# Substitutions in a nanobody against a Bacteroidales DUF4878 protein

The target, a DUF4878 domain-containing protein from Bacteroidales: MTRPTILTWLLSVCMSISVTTSCGTDTQANKEQSKPLPPLITKEQIKEIYSLYIQKDYAAYADEMLSCDDKPESYKRQIAILLEQHATEHAEEEGNVTGFEVNTIKPQANGQAAEVYLNITYANGNTEEIQLLFIHDGLRWRLR

The starting nanobody: EVQLVESGGGLVQAGGSLRLSCVASGITLENFIRAWYRQPPGNERDWVATILGSATVYADSVKGRFTVSRDNAKNTLYLQMNSLEPEDTATYYCWDEASDIWGQGTLVTVSS

In silico complex, binder last:
Amino acid sequence: MTRPTILTWLLSVCMSISVTTSCGTDTQANKEQSKPLPPLITKEQIKEIYSLYIQKDYAAYADEMLSCDDKPESYKRQIAILLEQHATEHAEEEGNVTGFEVNTIKPQANGQAAEVYLNITYANGNTEEIQLLFIHDGLRWRLR
Amino acid sequence: EVQLVESGGGLVQAGGSLRLSCVASGITLENFIRAWYRQPPGNERDWVATILGSATVYADSVKGRFTVSRDNAKNTLYLQMNSLEPEDTATYYCWDEASDIWGQGTLVTVSS
Repeated sequence: MTRPTILTWLLSVCMSISVTTSCGTDTQANKEQSKPLPPLITKEQIKEIYSLYIQKDYAAYADEMLSCDDKPESYKRQIAILLEQHATEHAEEEGNVTGFEVNTIKPQANGQAAEVYLNITYANGNTEEIQLLFIHDGLRWRLR
Repeated sequence: EVQLVESGGGLVQAGGSLRLSCVASGITLENFIRAWYRQPPGNERDWVATILGSATVYADSVKGRFTVSRDNAKNTLYLQMNSLEPEDTATYYCWDEASDIWGQGTLVTVSS
């Protein structure tokens, strides 16, 4: 029984503030408000996204992947093909997925990412723990 | 921590072949998407090929000439490049999708 190596990743805190005023009126500086952190990704949101993969809607699943942003439609079609080939090969070995549960959600310190661990149950009765990484893009949680 | 190191680049005549390697550390799983990209001089980085497990997909410009493969025991991704053309001149990068980590690149120069 082979388990995936858990990818442990700390996002670097990346705050670059350029304070270069070249053509501005000195306004009374308001104190800088810290932006609220996004709400943590929920089990419902995780299940909604991963169910696309289970339902074999690989095009919709690829639309949830951050790495597909700003890519041509032809690239996204290739990723959907890749996902389908991979899922098909796995199903030939283990059978189709019959269920999954969200085990653990590990938020990153910056609040912009979360490591998510799923238990996958296959038709042959085997189980597997997989890791997903979610990134908040400023509007919503995206699959990485 | 994840690190990717490309190697195998060099100068090759048109029509020739070259094999690039990408050795990964910190990741031992075949279940992650990995890809080759290339950046021609003065141009943007272009997608070349992607692998997930044994499934592979290729950019149209390299289909039939390039083959990606994996050696899981060595945690190494390969790019076999055949029938090289001067337009294949670029720095080639290995990329791991899950970690968004890039290697430092290996330069391939294809001369006429």

The site is largely helical. Target Y75, Q78, I79, I81, L82, L83, Q85, H86 and E89 offer a mix of hydrophobic and polar side chains, joined by M65, S67, K71, R144 and a strand from I130 to L133. At the start, the binder's CDR2, I33 and framework W47 lie against the helical surface, while CDR3 meets target S67 and R144. Numbering is sequential along each chain, not by an antibody scheme.

All structures and outcomes here are computed, with each effect judged by comparing modelled interfaces rather than by measurement. Each candidate carries substitutions in the binder and is compared with the reference, the best design so far.

## T28N + G53Q

What happens with amides in CDR1 and CDR2? The candidate ranks far lower. Binder T28 has no stable target contact and G53 only grazes target H86. The new complex is too uncertain to show whether either amide fits.

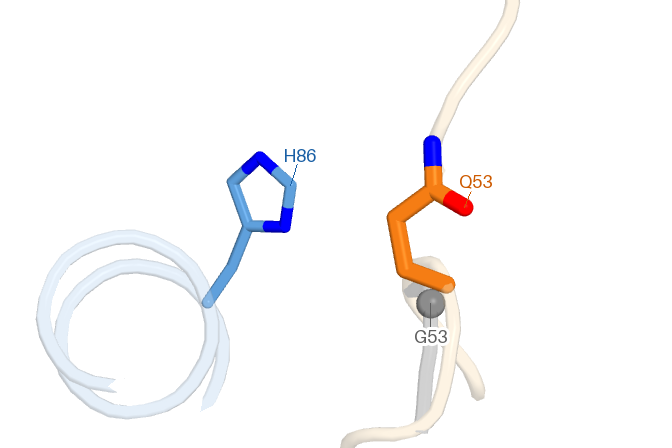
G53Q beside target H86, with the old side chain in gray, the new one in orange and target residues in blue. The close-ups each come from a single predicted structure, whose polar contacts are dashed; the text goes by what most predictions agree on, which may be fewer bonds.

## N31G + D100E

How does trimming position 31 while lengthening the acid at 100 fare? Predicted affinity decreases sharply. Binder E100 keeps D100's salt bridge to target R144, and G31 brushes target W9 where N31 had no regular partner. However, the binder shifts and its W95 leaves target S67, so keeping the charge pair is not enough.

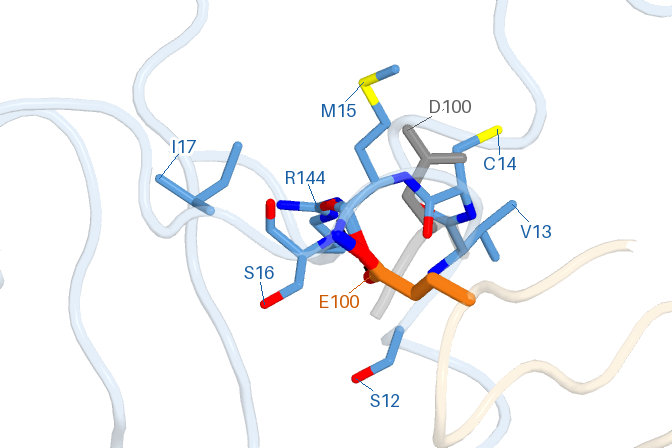
D100E with target R144 and the stretch from S12 to I17.

## I51M + L52N

What follows from changing two neighbouring CDR2 hydrophobes? The pair comes out far behind in the prediction. In the reference, binder I51 hardly reaches target L82, while L52 rests on target L82 and H86. No reliable pose emerges, but a small polar asparagine may be a poor match for that leucine surface.

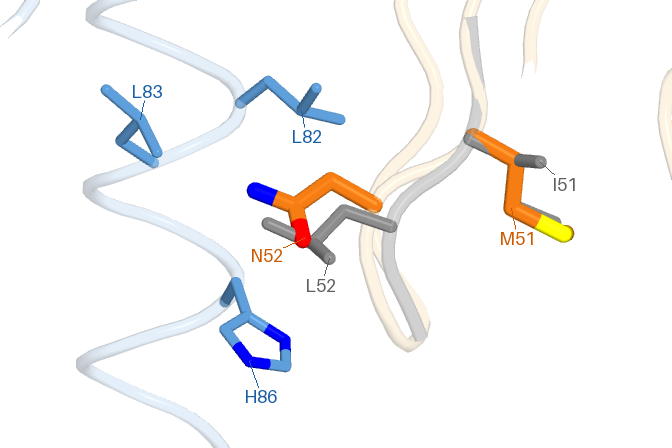
I51M + L52N laid onto the earlier pose, with target L82, L83 and H86.

## L29K

What does a lysine do at this CDR1 position? Predicted affinity increases, and the candidate becomes the reference. Binder L29 has no lasting contact, whereas K29 lies against target Q131. The pose adjusts and binder F32 reaches Q131 too. A long side chain with a polar tip plausibly suits this polar strand residue better than leucine does.

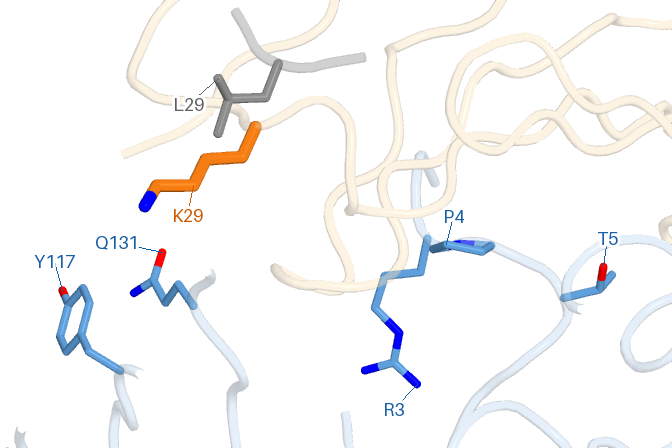
L29K with target R3, P4, T5, Y117 and Q131.

## L52Q + E97D

How do an amide at 52 and a shorter acid at 97 compare? Predicted affinity is much lower, and the binder cannot be placed with confidence. The substitutions put two contacts at risk: binder L52's packing on target L82 and H86, and E97's hydrogen bond to target S67. Their effects cannot be separated.

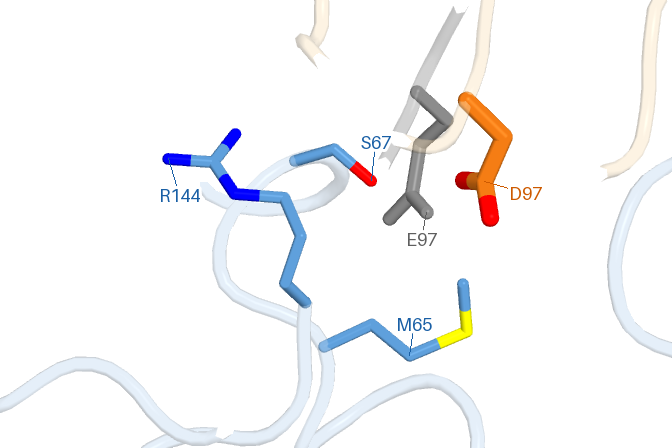
E97D with target M65, S67 and R144.

## V57N + D100Y

What about asparagine in CDR2 with tyrosine in CDR3? This candidate ranks far lower. Binder V57 sits against target Q78, I81 and L82, and D100 pairs with target R144. With no dependable new pose, the loss of a hydrophobic side chain and the loss of a charge are both possible causes.

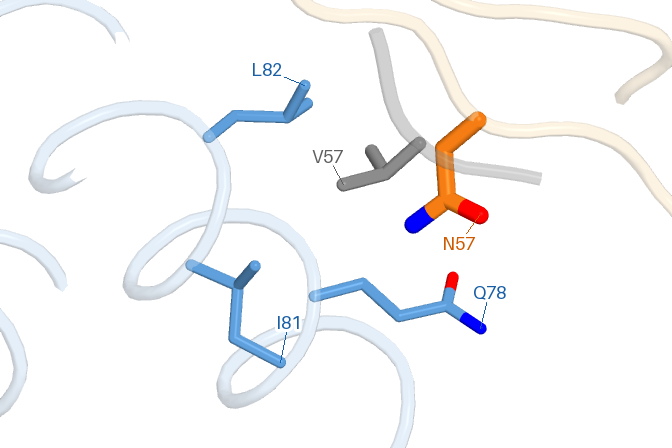
V57N with target Q78, I81 and L82.

## S54A + E97H

Where does the design land with alanine at 54 and histidine at 97? It comes out well behind in the prediction, by a large margin. Alanine lacks the hydroxyl that binder S54 uses to bond with target E89. Binder H97 keeps the hydrogen bond to target S67 and adds one to the backbone of target R144, but V57 loses target I81 and W95 loses S67. Local gains can accompany losses elsewhere.

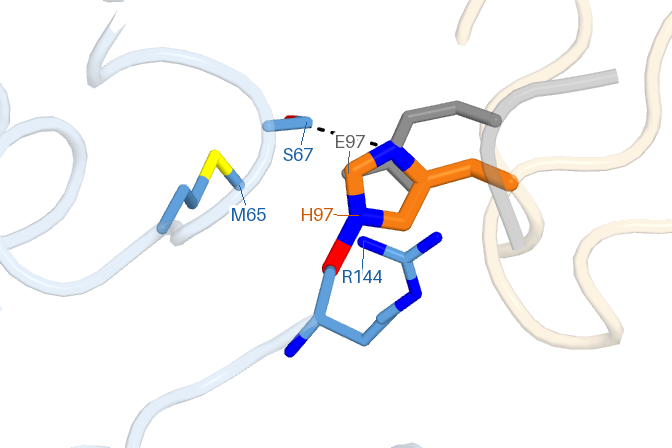
E97H with target M65, S67 and R144.

## F32D + I33M

What do aspartate and methionine do side by side in CDR1? The candidate ranks higher, and both substitutions carry forward. The pose shifts, and binder D32 gives up F32's contact with target Q131. Binder M33 meets target M65, where I33 lay on target L82. Methionine's flexible reach may help, though neither substitution is tested alone.

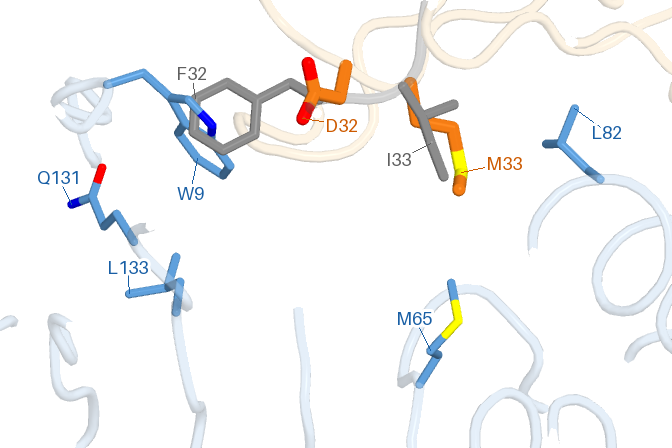
F32D + I33M with target W9, M65, L82, Q131 and L133.

## K29E + G53P

How does a charge reversal combine with a proline? Predicted affinity drops steeply. In the current reference, binder K29 no longer has a consistent partner and G53 just skims target H86. The new pose is uncertain, and these sparse contacts do not explain the result.

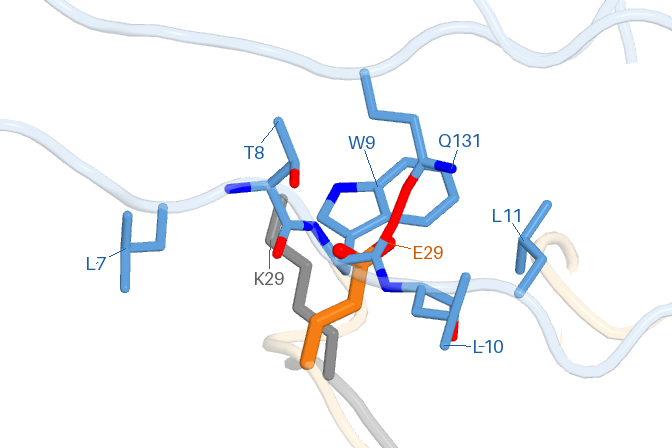
K29E laid onto the earlier pose, with target L7 to L11 and Q131.

## S54N + Y58R

What is the effect of asparagine and arginine in CDR2? The candidate ranks lower. The binder moves, and N54 only grazes target E89 instead of forming S54's hydrogen bond. Binder R58, like Y58, scarcely reaches target Q78, so no new contact at these positions makes up for the bond.

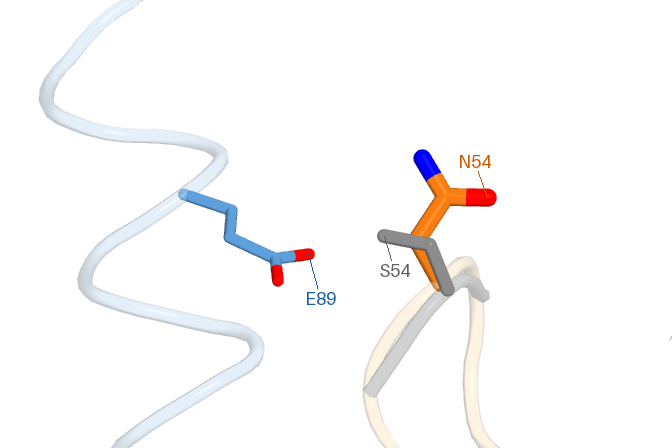
S54N with target E89.

## D32F + E97Q

What happens when phenylalanine returns to 32 and position 97 becomes neutral? Predicted affinity is higher, making this the new reference. Where binder D32 had no stable contact, F32 nestles against target L132 and L133, a natural match for an aromatic ring. Binder Q97 trades E97's hydrogen bond to target S67 for one to the backbone of target R144, still packing on that arginine.

As the pose shifts, binder K29 forms a hydrogen bond with target Q131, and M33 gains target I79 and L83. The credit belongs to the pair.

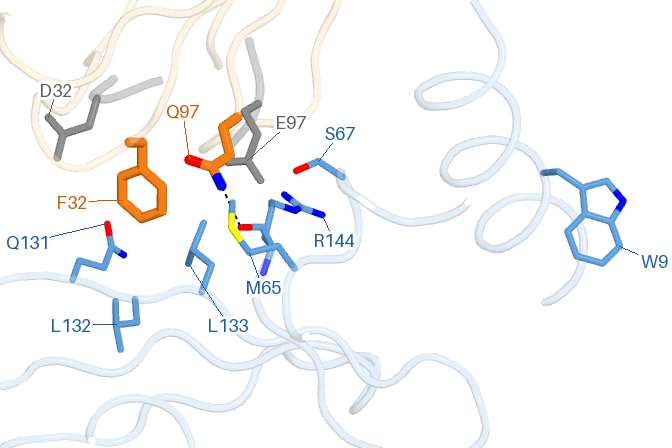
D32F + E97Q with target W9, M65, S67, Q131, L132, L133 and R144.

## M33F

How does a ring compare with methionine at 33? Predicted affinity is essentially unchanged, and the reference keeps M33. Both binder side chains contact target M65, I79, L82 and L83, suggesting that this hydrophobic cluster accepts more than one bulky shape.

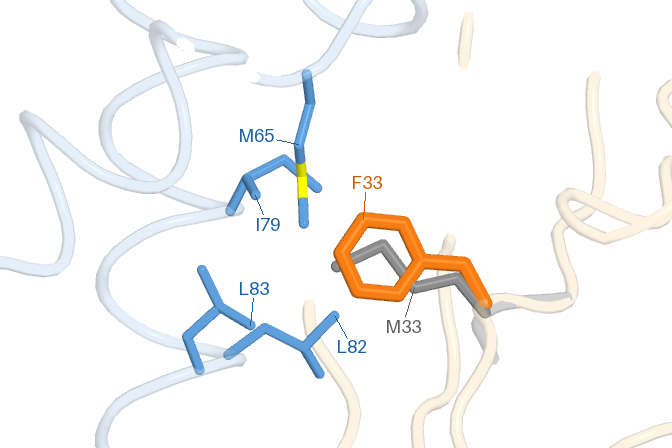
M33F with target M65, I79, L82 and L83.

## M33G + S54G

What do two glycines do? The candidate falls far behind in the prediction, with no trustworthy pose. Binder position 33 loses the side chain that fills the cluster around target L82, and position 54 loses its hydroxyl for target E89. Emptying the cluster is a plausible cause, but is not isolated here.

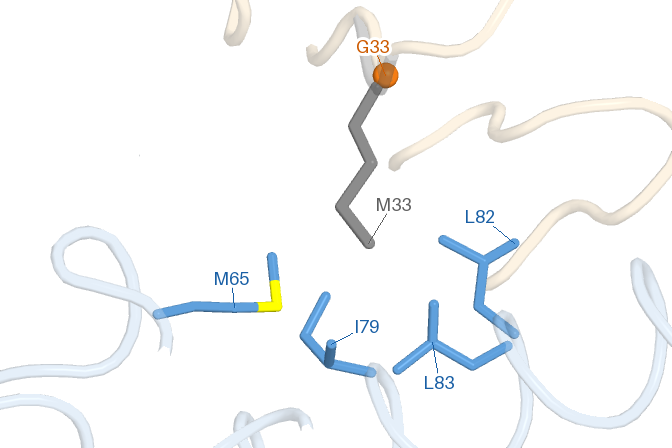
M33G laid onto the earlier pose, with target M65, I79, L82 and L83.

## N31E + F32L

How do glutamate at 31 and leucine at 32 fare? Predicted affinity decreases. Binder N31 bonds to the backbone of target Q131 and F32 covers target L132 and L133, but neither replacement holds a contact. Binder K29 also stops packing on Q131, and M33 leaves target I79, suggesting that CDR1's contacts depend on one another.

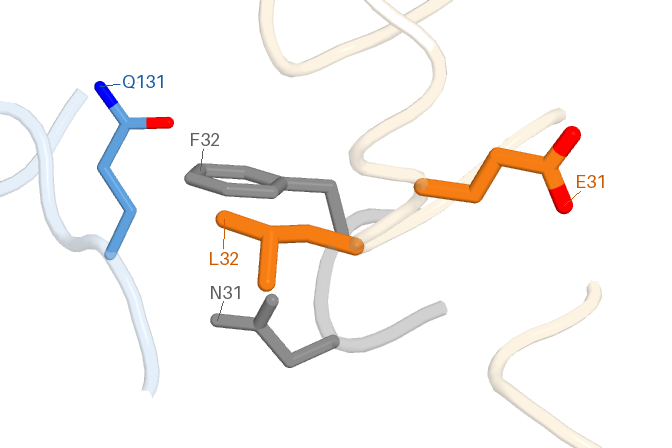
N31E + F32L with target Q131, the old binder laid onto the new pose.

## F32I + G53P

What comes of isoleucine at 32 with proline at 53? The pair ranks much lower and cannot be reliably positioned. Isoleucine removes the binder's ring from target L132 and L133, while proline constrains the CDR2 backbone near target H86. Either could matter.

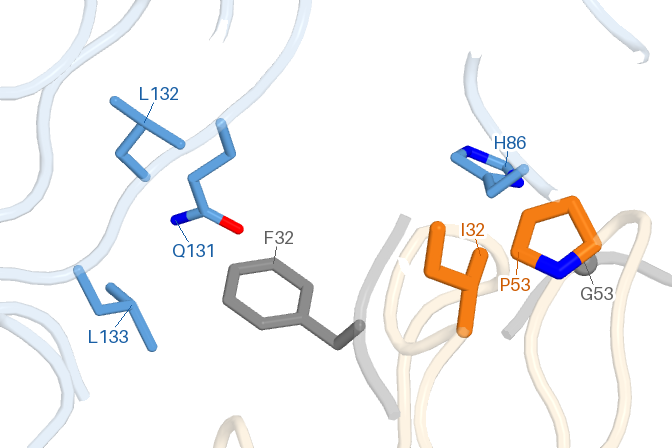
F32I + G53P laid onto the earlier pose, with target H86, Q131, L132 and L133.

## G53P

What does this proline do alone? Predicted affinity is far lower, again without a dependable pose. Since binder G53 makes only glancing contact with target H86, its value probably lies in allowing a loop shape that proline cannot adopt. This substitution could by itself account for both earlier losses that include it.

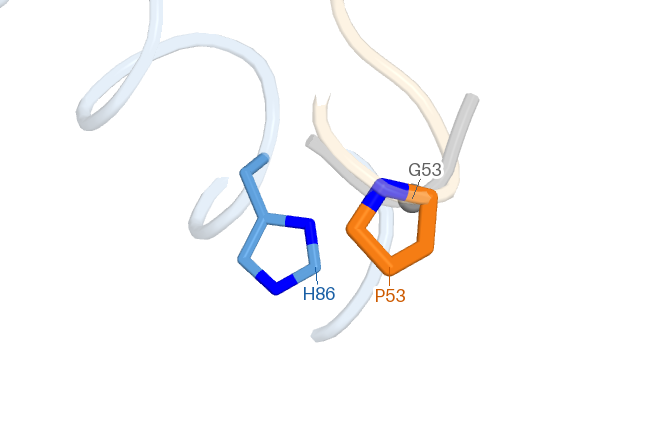
G53P laid onto the earlier pose, with target H86.

## L52R + A55V

How do larger side chains at 52 and 55 fare? The candidate comes out far behind in the prediction. Binder L52 rests on target L82 and H86, with a backbone hydrogen bond to H86, and A55 fits against target Q85 and H86. Added charge or crowding may disturb this patch, but the new pose is too uncertain to tell.

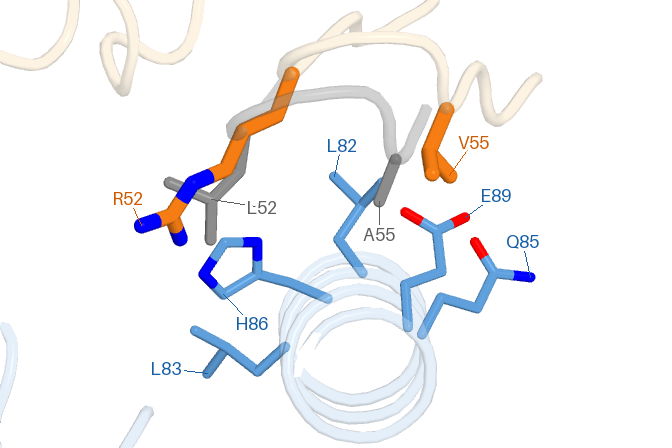
L52R + A55V with target L82, L83, Q85, H86 and E89.

## L52Y + S54G

What about tyrosine at 52 with glycine at 54? The candidate ranks about level, and the reference stays. Binder Y52 keeps the packing on target L82 and H86 and adds target L83, though L52's backbone bond is gone. Binder G54 loses the hydrogen bond to target E89. Extra packing may offset these losses, or the bonds may contribute little.

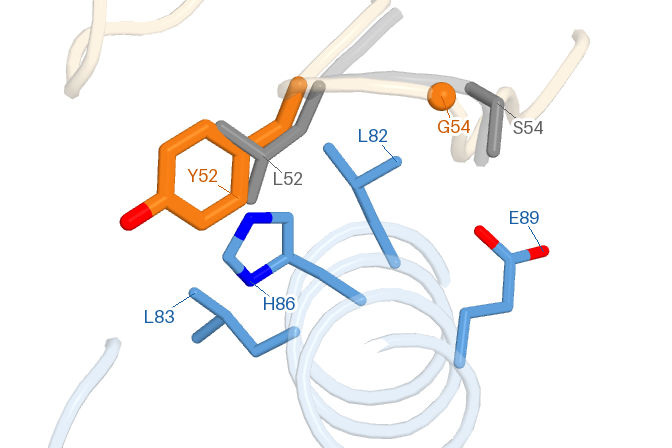
L52Y + S54G with target L82, L83, H86 and E89.

## The resulting design and what the target wants

The best design carries L29K + I33M + E97Q, ranks far higher than the start and has a confidently predicted interface.

Its sequence: EVQLVESGGGLVQAGGSLRLSCVASGITKENFMRAWYRQPPGNERDWVATILGSATVYADSVKGRFTVSRDNAKNTLYLQMNSLEPEDTATYYCWDQASDIWGQGTLVTVSS

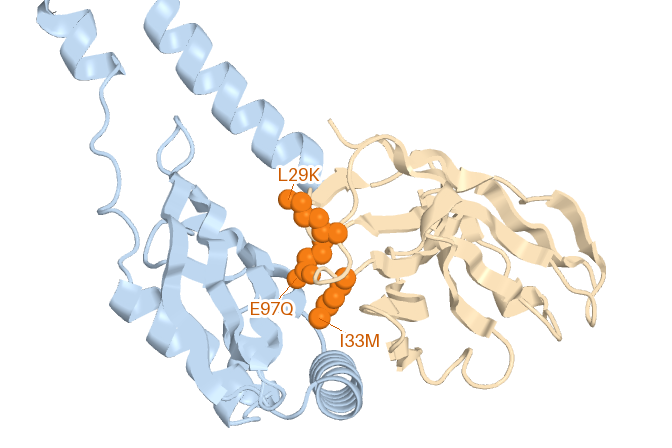
The final complex, with the target in pale blue, the binder in pale orange and side chains that differ from the start as orange spheres.

The predictions favor hydrophobic coverage around target L82. Binder position 33 suits methionine or phenylalanine, and position 52 suits leucine, or tyrosine when paired with G54. Binder W47, T50, A55 and V57 complete the helical contact, though none is tested alone.

Along the target strand, the predictions favor binder K29 and N31 for hydrogen bonds to Q131, with F32 against L132 and L133. At target R144, the favored arrangement has binder Q97 and the A98 backbone forming hydrogen bonds and D100 packing alongside, while W95 rests on target S67. Binder S54 supplies a bond to target E89, but is not indispensable.

The clearest thing to avoid is proline in place of binder G53. On evidence from pairs only, the predictions also disfavor asparagine, glutamine or arginine at 52, glycine at 33, and leucine or isoleucine at 32.